# Refining a nanobody against a VapC family toxin

The target is a type II toxin-antitoxin system VapC family toxin from a Bacillota bacterium.

Target sequence: MIFVDTSALVAMADRSDYYHVPAADYLRSLTIAAGGLVITEYVLDYVLDETFTRLRLTIGHSPAAAFGNAIMTSNLYTVVNVDARIFRLAWGWFKKYDDKDFSFTDCTSFVVMKALKLEKAFTFDRHFAQAGFACCPGNDMG

Starting nanobody (numbered sequentially, not by an antibody scheme): QVQLQESGGGLVQPGGSLRLSCAASGTLARLIVLGWYRQAPGKERELVASINKRRLTAYAESVEGRFTISRDNVKNTLYLQMNSLKPEDTAMYYCRDLDSGSWGQGTQVTVSS

Computed backbone of the complex, before any changes:
């Protein structure tokens, strides 16, 4: 299983995103079992809002809705709900590491990754490395 | 960009109550997790309460049981009900969007006899 962050999902959904090609290439390189792509409901909500805004402004409403429906119906994703336990643990992370500029959504992701013992994130966000996780894809492309 | 505006601060006697409001607006404002911070004279800012869109809440120990955070998702307004106020609750109170990092300008709460 690999955790998937907002930056990776947005990059896959928006062909004009700077990271679109490396995100698509990395996803194609993965052998993914059912439920092997882990996201939180916060990541999903954030991505849907962001891709809906980008795609609506450039190519219309229908492609954004289609992307969201694909995630919601795909057997490749595990969507973790942010319940009271995860929320309070994320509160602890957010307060403890206030010098790292982590968003609260990032802190919910880190809590889920720790709980599931995930060491790798599909992300282009350096905050995951700052939190002690491996960021994939790992190659820098200048 | 998220714009935040607090109101409802003032002077109150110990044991009294106040209700703070924070109006949130802005292009692409998602407002997934909102919080109240406070900064007492000579002290660092502290996060005192937070709430998500589904109204899950968390509180600092110093205010738990006395303060209640709430939100109106239709009006995009955040509230802090403060009961049983103590002199140590005297501070500038700020609302914040905990994902974007945006701050309000603050509203003063003074608890004094």
């Amino acid at each position: 299983m690999i955790f998937v962050d907002t930056s990776a999902l947005v990059a896959m959904a928006d062909r004009s995103d700077y990271y679109h090609v490396p995100a698509a290439d990395y996803l194609r390189s993965l052998t993914i079992a059912a439920g092997g792509l882990v996201i939180t409901e916060y990541v999903l909500d954030y991505v849907l809002d962001e891709t809906f805004t980008r795609l609506r402004l450039t190519i219309g409403h229908s492609p954004a809705a289609a992307f969201g429906n694909a995630i919601m119906t795909s057997n490749l994703y595990t969507v973790v709900n942010v319940d009271a336990r995860i929320f309070r643990l994320a509160w602890g992370w957010f307060k403890k590491y206030d010098d790292k500029d982590f968003s609260f959504t990032d802190c919910t992701s880190f809590v889920v990754m720790k709980a599931l013992k995930l060491e790798k994130a599909f992300t282009f966000d350096r905050h995951f490395a700052q939190a002690g996780f491996a960021c994939c894809p790992g190659n820098d492309m200048g | 960009q998220v714009q935040l505006q607090e109101s409802g601060g003032g002077l109150v006697q110990p044991g009294g109550s106040l209700r703070l409001s924070c109006a949130a607006s802005g292009t692409l404002a998602r407002l997934i997790v909102l919080g109240w911070y406070r900064q007492a004279p000579g002290k660092e800012r502290e996060l005192v309460a937070s709430i998500n869109k589904r109204r899950l809440t968390a509180y600092a120990e110093s205010v738990e049981g006395r303060f209640t955070i709430s939100r109106d998702n239709v009006k995009n307004t955040l509230y802090l009900q403060m009961n049983s106020l103590k002199p140590e609750d005297t501070a500038m109170y700020y609302c914040r969007d905990l994902d974007s990092g945006s701050w309000g300008q603050g509203t003063q709460v003074t608890v004094s006899s």

All the structures and outcomes here are computed, and none comes from an experiment.

## Variant 1: K53R, R55E, A58V and D99N

The starting nanobody is the first reference. In its CDR2, Lys53 and Arg55 make no steady target contact, while Ala58 rests on the target's Phe87 and Trp91. Asp99, in CDR3, lies against the target's Ser103 and hydrogen bonds to Thr105 and to the backbone of Phe104 and Thr105.

With K53R, R55E, A58V and D99N together, predicted binding is weaker, and no reliable pose emerges. A carboxylate accepts hydrogen bonds from backbone amides well, so neutral Asn99 may be a poorer fit, but the other changes could also be responsible.

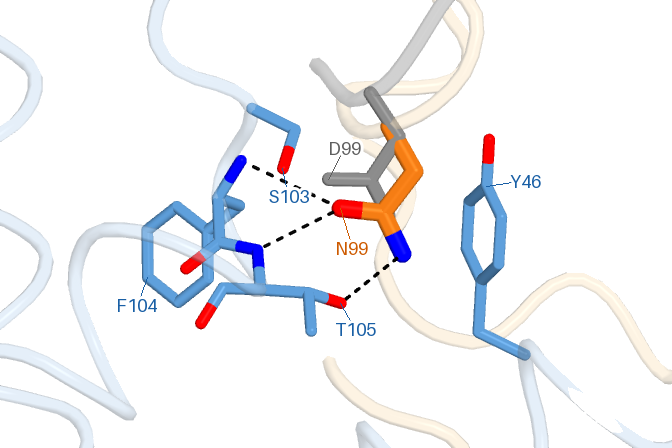
D99N, with the old side chain in gray, the new one in orange and the target's Tyr46, Ser103, Phe104 and Thr105 in blue. These views use one predicted model apiece and draw its polar contacts as dashes; only those that persist from model to model count as bonds in the text.

## Variant 2: R54I

R54I replaces a CDR2 arginine that forms a salt bridge with the target's Glu41 and a hydrogen bond to the backbone of its Val82.

The calculation disfavors the change and cannot place the nanobody with confidence. Isoleucine's side chain has neither charge nor hydrogen bond donors, so the loss of these polar links is the likely cause.

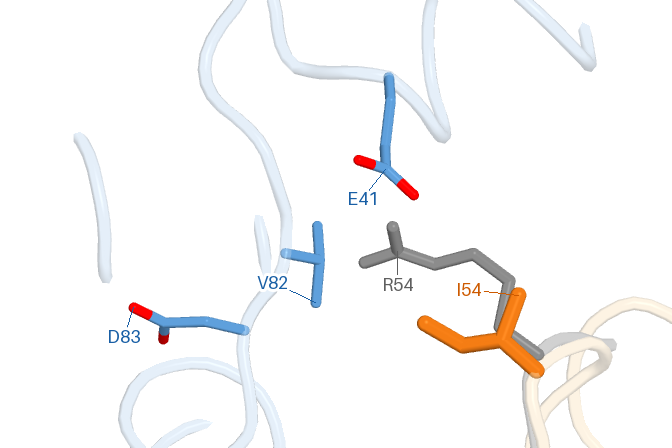
R54I near the target's Glu41, Val82 and Asp83.

## Variant 3: R30K and D99P

Arg30, in CDR1, lies along the target's Tyr46 and Asp49 and pairs with its Glu50. R30K shortens this side chain while keeping the charge, and D99P replaces the aspartate bonded to the target's Phe104 and Thr105.

The predicted effect is strongly negative, leaving the pose uncertain. Proline cannot reproduce aspartate's side-chain hydrogen bonds and restricts the loop, while lysine lacks arginine's flat, stackable tip. Either could contribute.

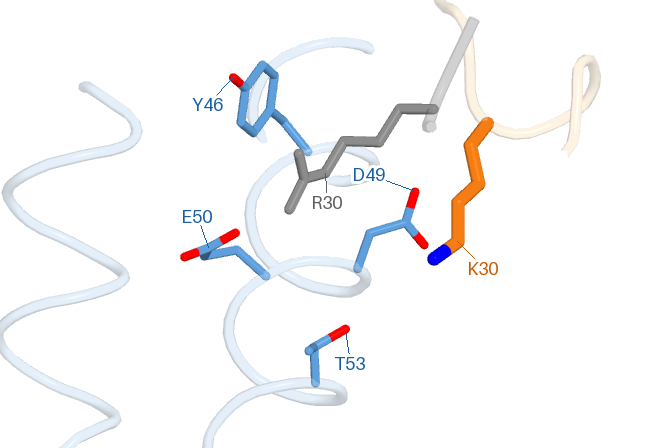
R30K, overlaid on the reference pose, with the target's Tyr46, Asp49, Glu50 and Thr53.

## Variant 4: Y59H

Y59H puts a smaller, more polar ring in place of a CDR2 tyrosine that only grazes the target's Trp91.

This change is expected to hurt binding, and the variant has no dependable pose. So faint a contact does not explain the result. Tyr59 may help support the nanobody's own structure.

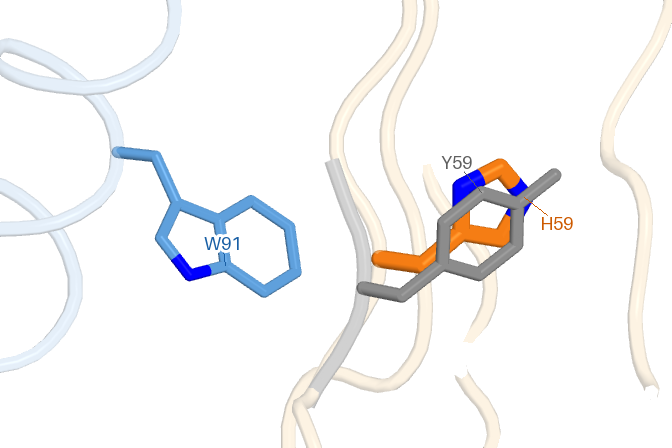
Y59H beside the target's Trp91.

## Variant 5: N52T and D99E

Asn52, in CDR2, hydrogen bonds to the target's Tyr42 and sits against that ring and Phe87. N52T introduces a branched side chain here, while D99E lengthens the acid that meets the target's Phe104 and Thr105.

Predicted binding is much weaker, with no trustworthy arrangement of the complex. Both changes keep a polar group but move it. Hydrogen bonds depend on distance and angle, so either might spoil the fit.

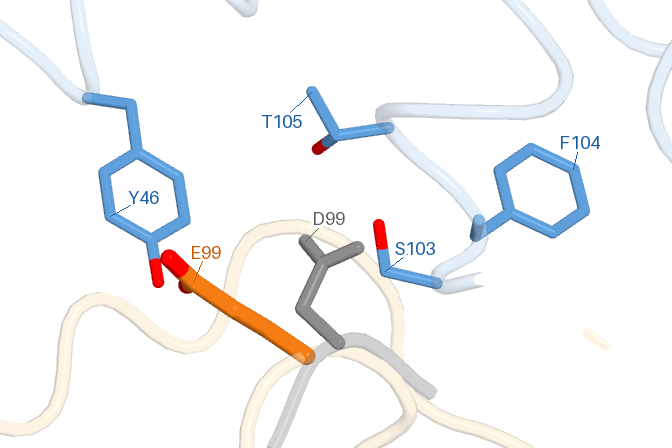
D99E, overlaid on the reference pose, with the target's Tyr46, Ser103, Phe104 and Thr105.

## Variant 6: N52Y

N52Y alone puts a large aromatic ring where the nanobody's Asn52 meets the target's Tyr42 and Phe87.

The predicted effect is negative, and the pose is unresolved. Aromatic neighbors do not guarantee room for another ring. Tyrosine is probably too bulky here and unlikely to preserve the hydrogen bond to Tyr42.

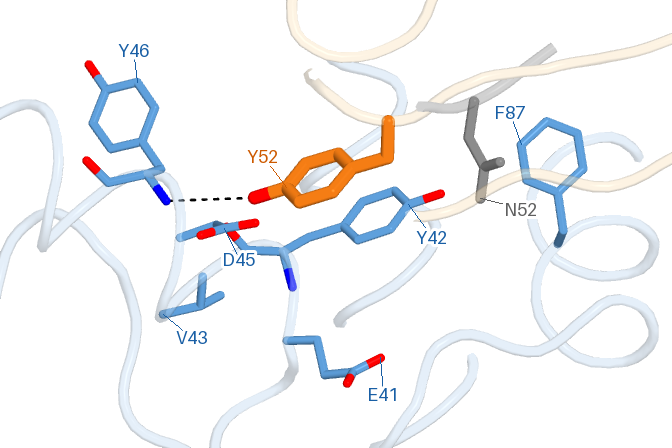
N52Y among the target's Glu41, Tyr42, Asp45, Tyr46 and Phe87.

## Variant 7: S50G and D99S

S50G removes a CDR2 side chain that touches the target's Trp91. D99S substitutes a short hydroxyl side chain for the carboxylate beside the target's Ser103, Phe104 and Thr105.

The pair is strongly disfavored by the calculation, which finds no convincing pose. Glycine may leave a gap against the tryptophan, and serine may fall short of aspartate's partners. Their effects cannot be separated.

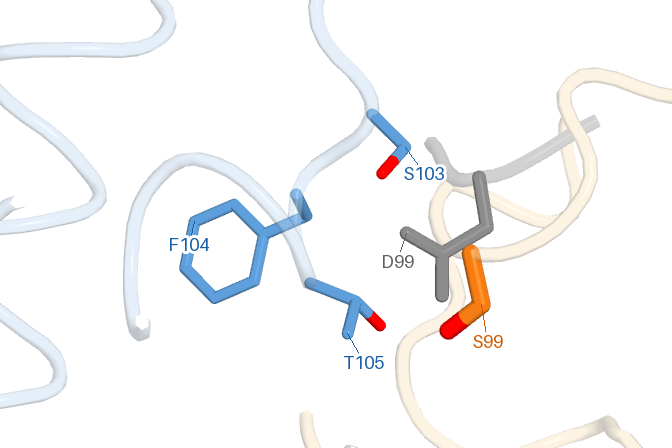
D99S with the target's Ser103, Phe104 and Thr105.

## Variant 8: I32D and L98I

I32D puts an acid in place of a CDR1 isoleucine resting on the target's Tyr42. L98I reshapes a CDR3 leucine that nestles against the target's Phe94 and Phe104 and makes a backbone-to-backbone hydrogen bond with Phe104.

Together they are expected to hurt binding badly, and no clear pose remains. Burying a charge against an aromatic ring is costly, and isoleucine's branch near the backbone could disturb the CDR3 fit. Neither explanation is tested alone.

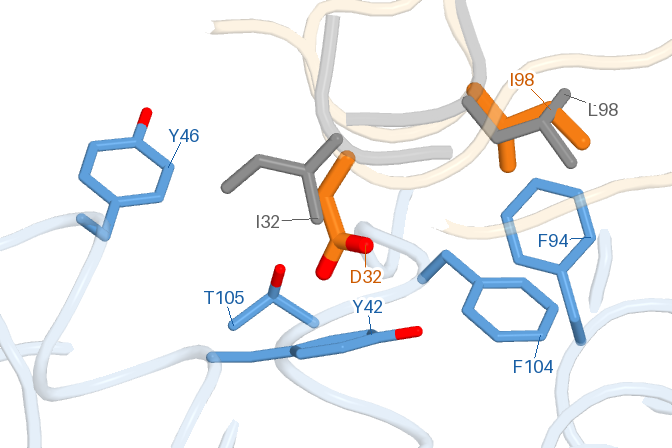
I32D and L98I, overlaid on the reference pose, with the target's Tyr42, Tyr46, Phe94, Phe104 and Thr105.

## Variant 9: S50A

S50A removes just the hydroxyl from the nanobody's Ser50, which lies against the target's Trp91.

Predicted binding is much stronger, and this variant becomes the reference. Ala50 still touches Trp91, so the gain probably lies in the nature of the contact. A hydroxyl buried without a good partner gives up favorable bonds to water, whereas a methyl group sits comfortably on an aromatic surface.

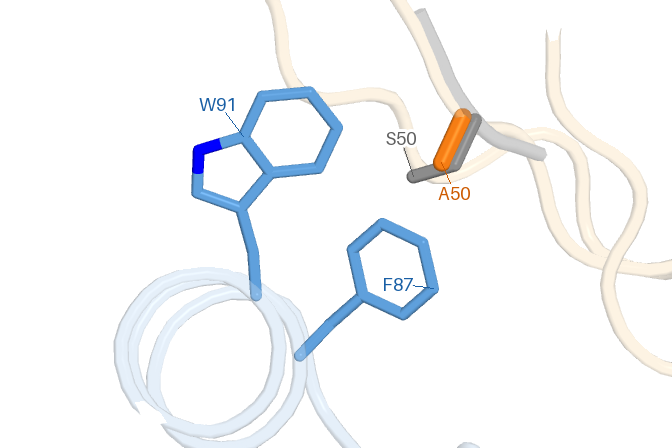
S50A with the target's Phe87 and Trp91.

## Variant 10: L28M, A29S, L56I and G101R

This variant adds L28M and A29S in CDR1, L56I in CDR2 and G101R in CDR3. In the reference, Leu28 touches the target's Thr53, and Leu56 covers its Asp83, Ala84 and Phe87. Ala29 and Gly101 have no lasting target contacts.

The calculation favors the set, and all four changes join S50A in the new reference. The nanobody's Arg101 forms a salt bridge with the target's Asp101. Ile56 keeps leucine's partners, Met28 only brushes the target's Asp49 and Thr53, and Ser29 makes no steady contact.

Elsewhere, the nanobody's Lys53 pairs with the target's Asp45, Ile32 also reaches Asp45, and Ala50 meets Phe87. Better charge pairing plausibly contributes, though no single change can take the credit.

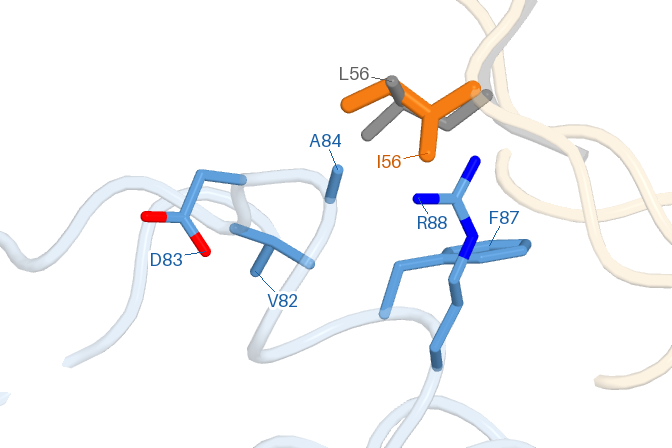
L56I with the target's Val82, Asp83, Ala84, Phe87 and Arg88.

## Variant 11: R54N, Y59R, L98A and D99G

R54N replaces the arginine paired with the target's Glu41, and Y59R replaces the tyrosine skimming its Trp91. L98A trims the leucine on the target's Phe94 and Phe104, while D99G removes the side chain bonded to Phe104 and Thr105.

The predicted effect is sharply negative, and the pose becomes unreliable. Giving up a salt bridge, nonpolar packing and hydrogen bonds at once probably removes too much support, although each change's share is unknown.

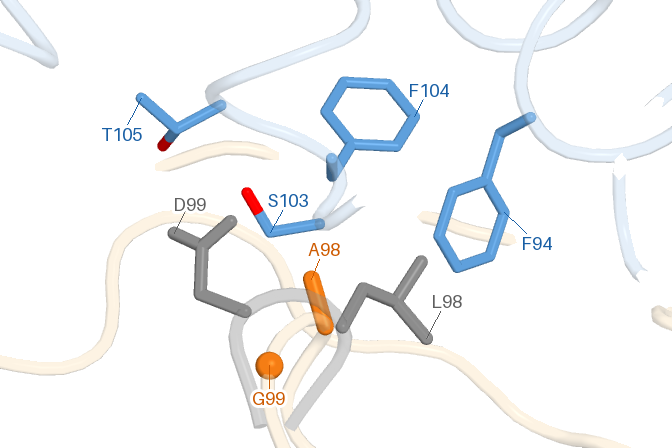
D99G and L98A, overlaid on the reference pose, with the target's Phe94, Ser103, Phe104 and Thr105.

## Variant 12: N52D and K53R

N52D gives a negative charge to the CDR2 residue that bonds to the target's Tyr42 and touches Phe87. K53R replaces the neighboring lysine, now paired with the target's Asp45.

The pair is expected to help binding and is carried into the reference. Asp52 keeps the hydrogen bond and packs against both rings, while Arg53 pairs with the target's Asp49 instead of Asp45. The nanobody's Arg30 regains its salt bridge to Glu50, Ile32 reaches Tyr46, and Arg101 settles against the target's Asp101.

Unlike threonine or tyrosine, aspartate preserves asparagine's shape, which may explain why it fits. Either change could supply the gain. K53R also appears in variant 1, a reminder that a group's outcome does not judge each member.

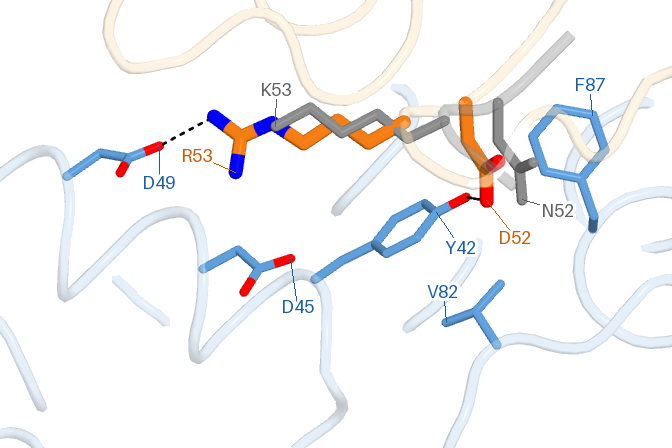
N52D and K53R with the target's Tyr42, Asp45, Asp49, Val82 and Phe87.

## Variant 13: S29H

S29H enlarges a CDR1 serine that, in the current reference, touches the target's Asp49.

Predicted binding is essentially unchanged, so Ser29 stays. His29 touches the same aspartate without gaining a partner, suggesting that this position has room for a ring but little use for it.

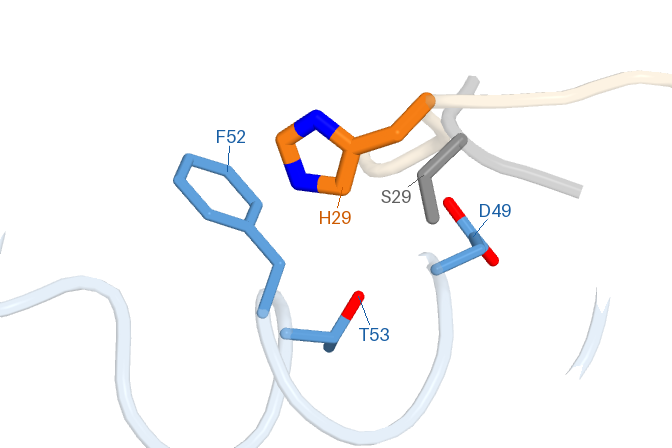
S29H near the target's Asp49, Phe52 and Thr53.

## Variant 14: L98R

L98R puts a long, charged side chain where the nanobody's Leu98 packs against the target's Phe94 and Phe104.

The calculation strongly disfavors it and yields no credible pose. This aromatic patch probably needs a nonpolar partner of the right shape. That reading also fits the variants containing isoleucine or alanine here, though only arginine is tested alone.

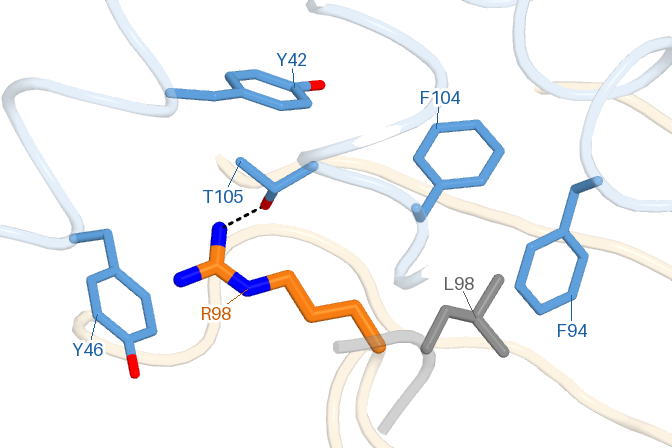
L98R among the target's Tyr42, Tyr46, Phe94, Phe104 and Thr105.

## Variant 15: A58G

A58G removes the CDR2 methyl group resting on the target's Phe87 and Trp91.

The predicted effect is about neutral, and the reference keeps Ala58. Gly58 barely reaches the two rings, and the nanobody's Ile56 loses contact with the target's Asp83. Meanwhile, its Arg54 packs against Glu41 and gains a salt bridge to Asp45, which may offset the lost packing.

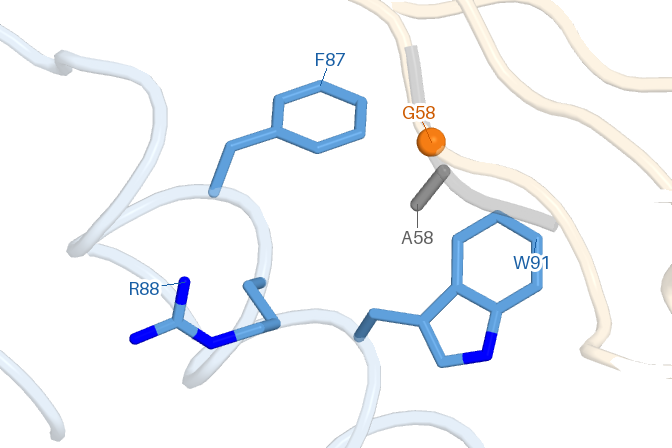
A58G with the target's Phe87, Arg88 and Trp91.

## What this target wants from a binder

The best design is variant 12, which carries L28M, A29S, S50A, N52D, K53R, L56I and G101R. It has a confidently modelled interface and much stronger predicted binding than the start.

Final nanobody: QVQLQESGGGLVQPGGSLRLSCAASGTMSRLIVLGWYRQAPGKERELVAAIDRRRITAYAESVEGRFTISRDNVKNTLYLQMNSLKPEDTAMYYCRDLDSRSWGQGTQVTVSS

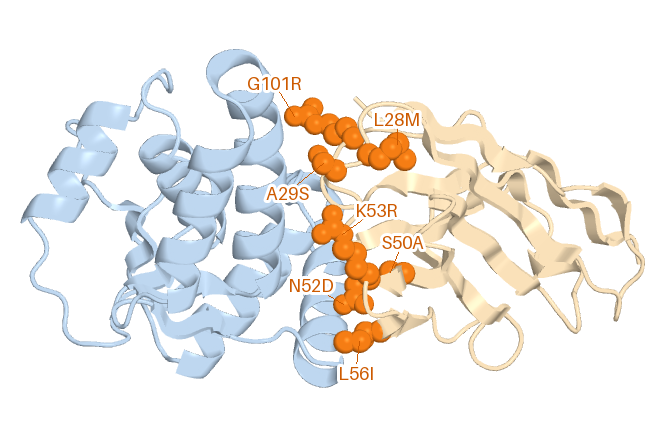
The whole final complex, with the target in pale blue, the nanobody in pale orange and side chains that differ from the start as orange spheres.

The predictions favor well-fitted nonpolar side chains over the target's aromatic surface of Tyr42, Phe87, Trp91, Phe94 and Phe104. The nanobody supplies Ile32, Val33, framework Leu47, Ala50, Ile56, Ala58 and Leu98, although Val33 and Leu47 are never varied. Alanine in place of serine at 50 is the clearest single gain.

Around that surface, the favored design pairs arginines with the target's acids: Arg30 with Glu50, Arg53 with Asp49, Arg54 with Glu41 and Arg101 with Asp101. Compact hydrogen bond acceptors complete the fit, with the nanobody's Asp52 at the target's Tyr42 and Asp99 at the backbone of Phe104 and Thr105. Every variant that replaces Asp99 is disfavored, though always alongside other changes.

In the binder, the predictions argue against a bulky ring at 52, a positive charge at 98, a nonpolar replacement for Arg54 and histidine in place of Tyr59. They leave more freedom at 29, where histidine is tolerated, and at 58, where glycine is.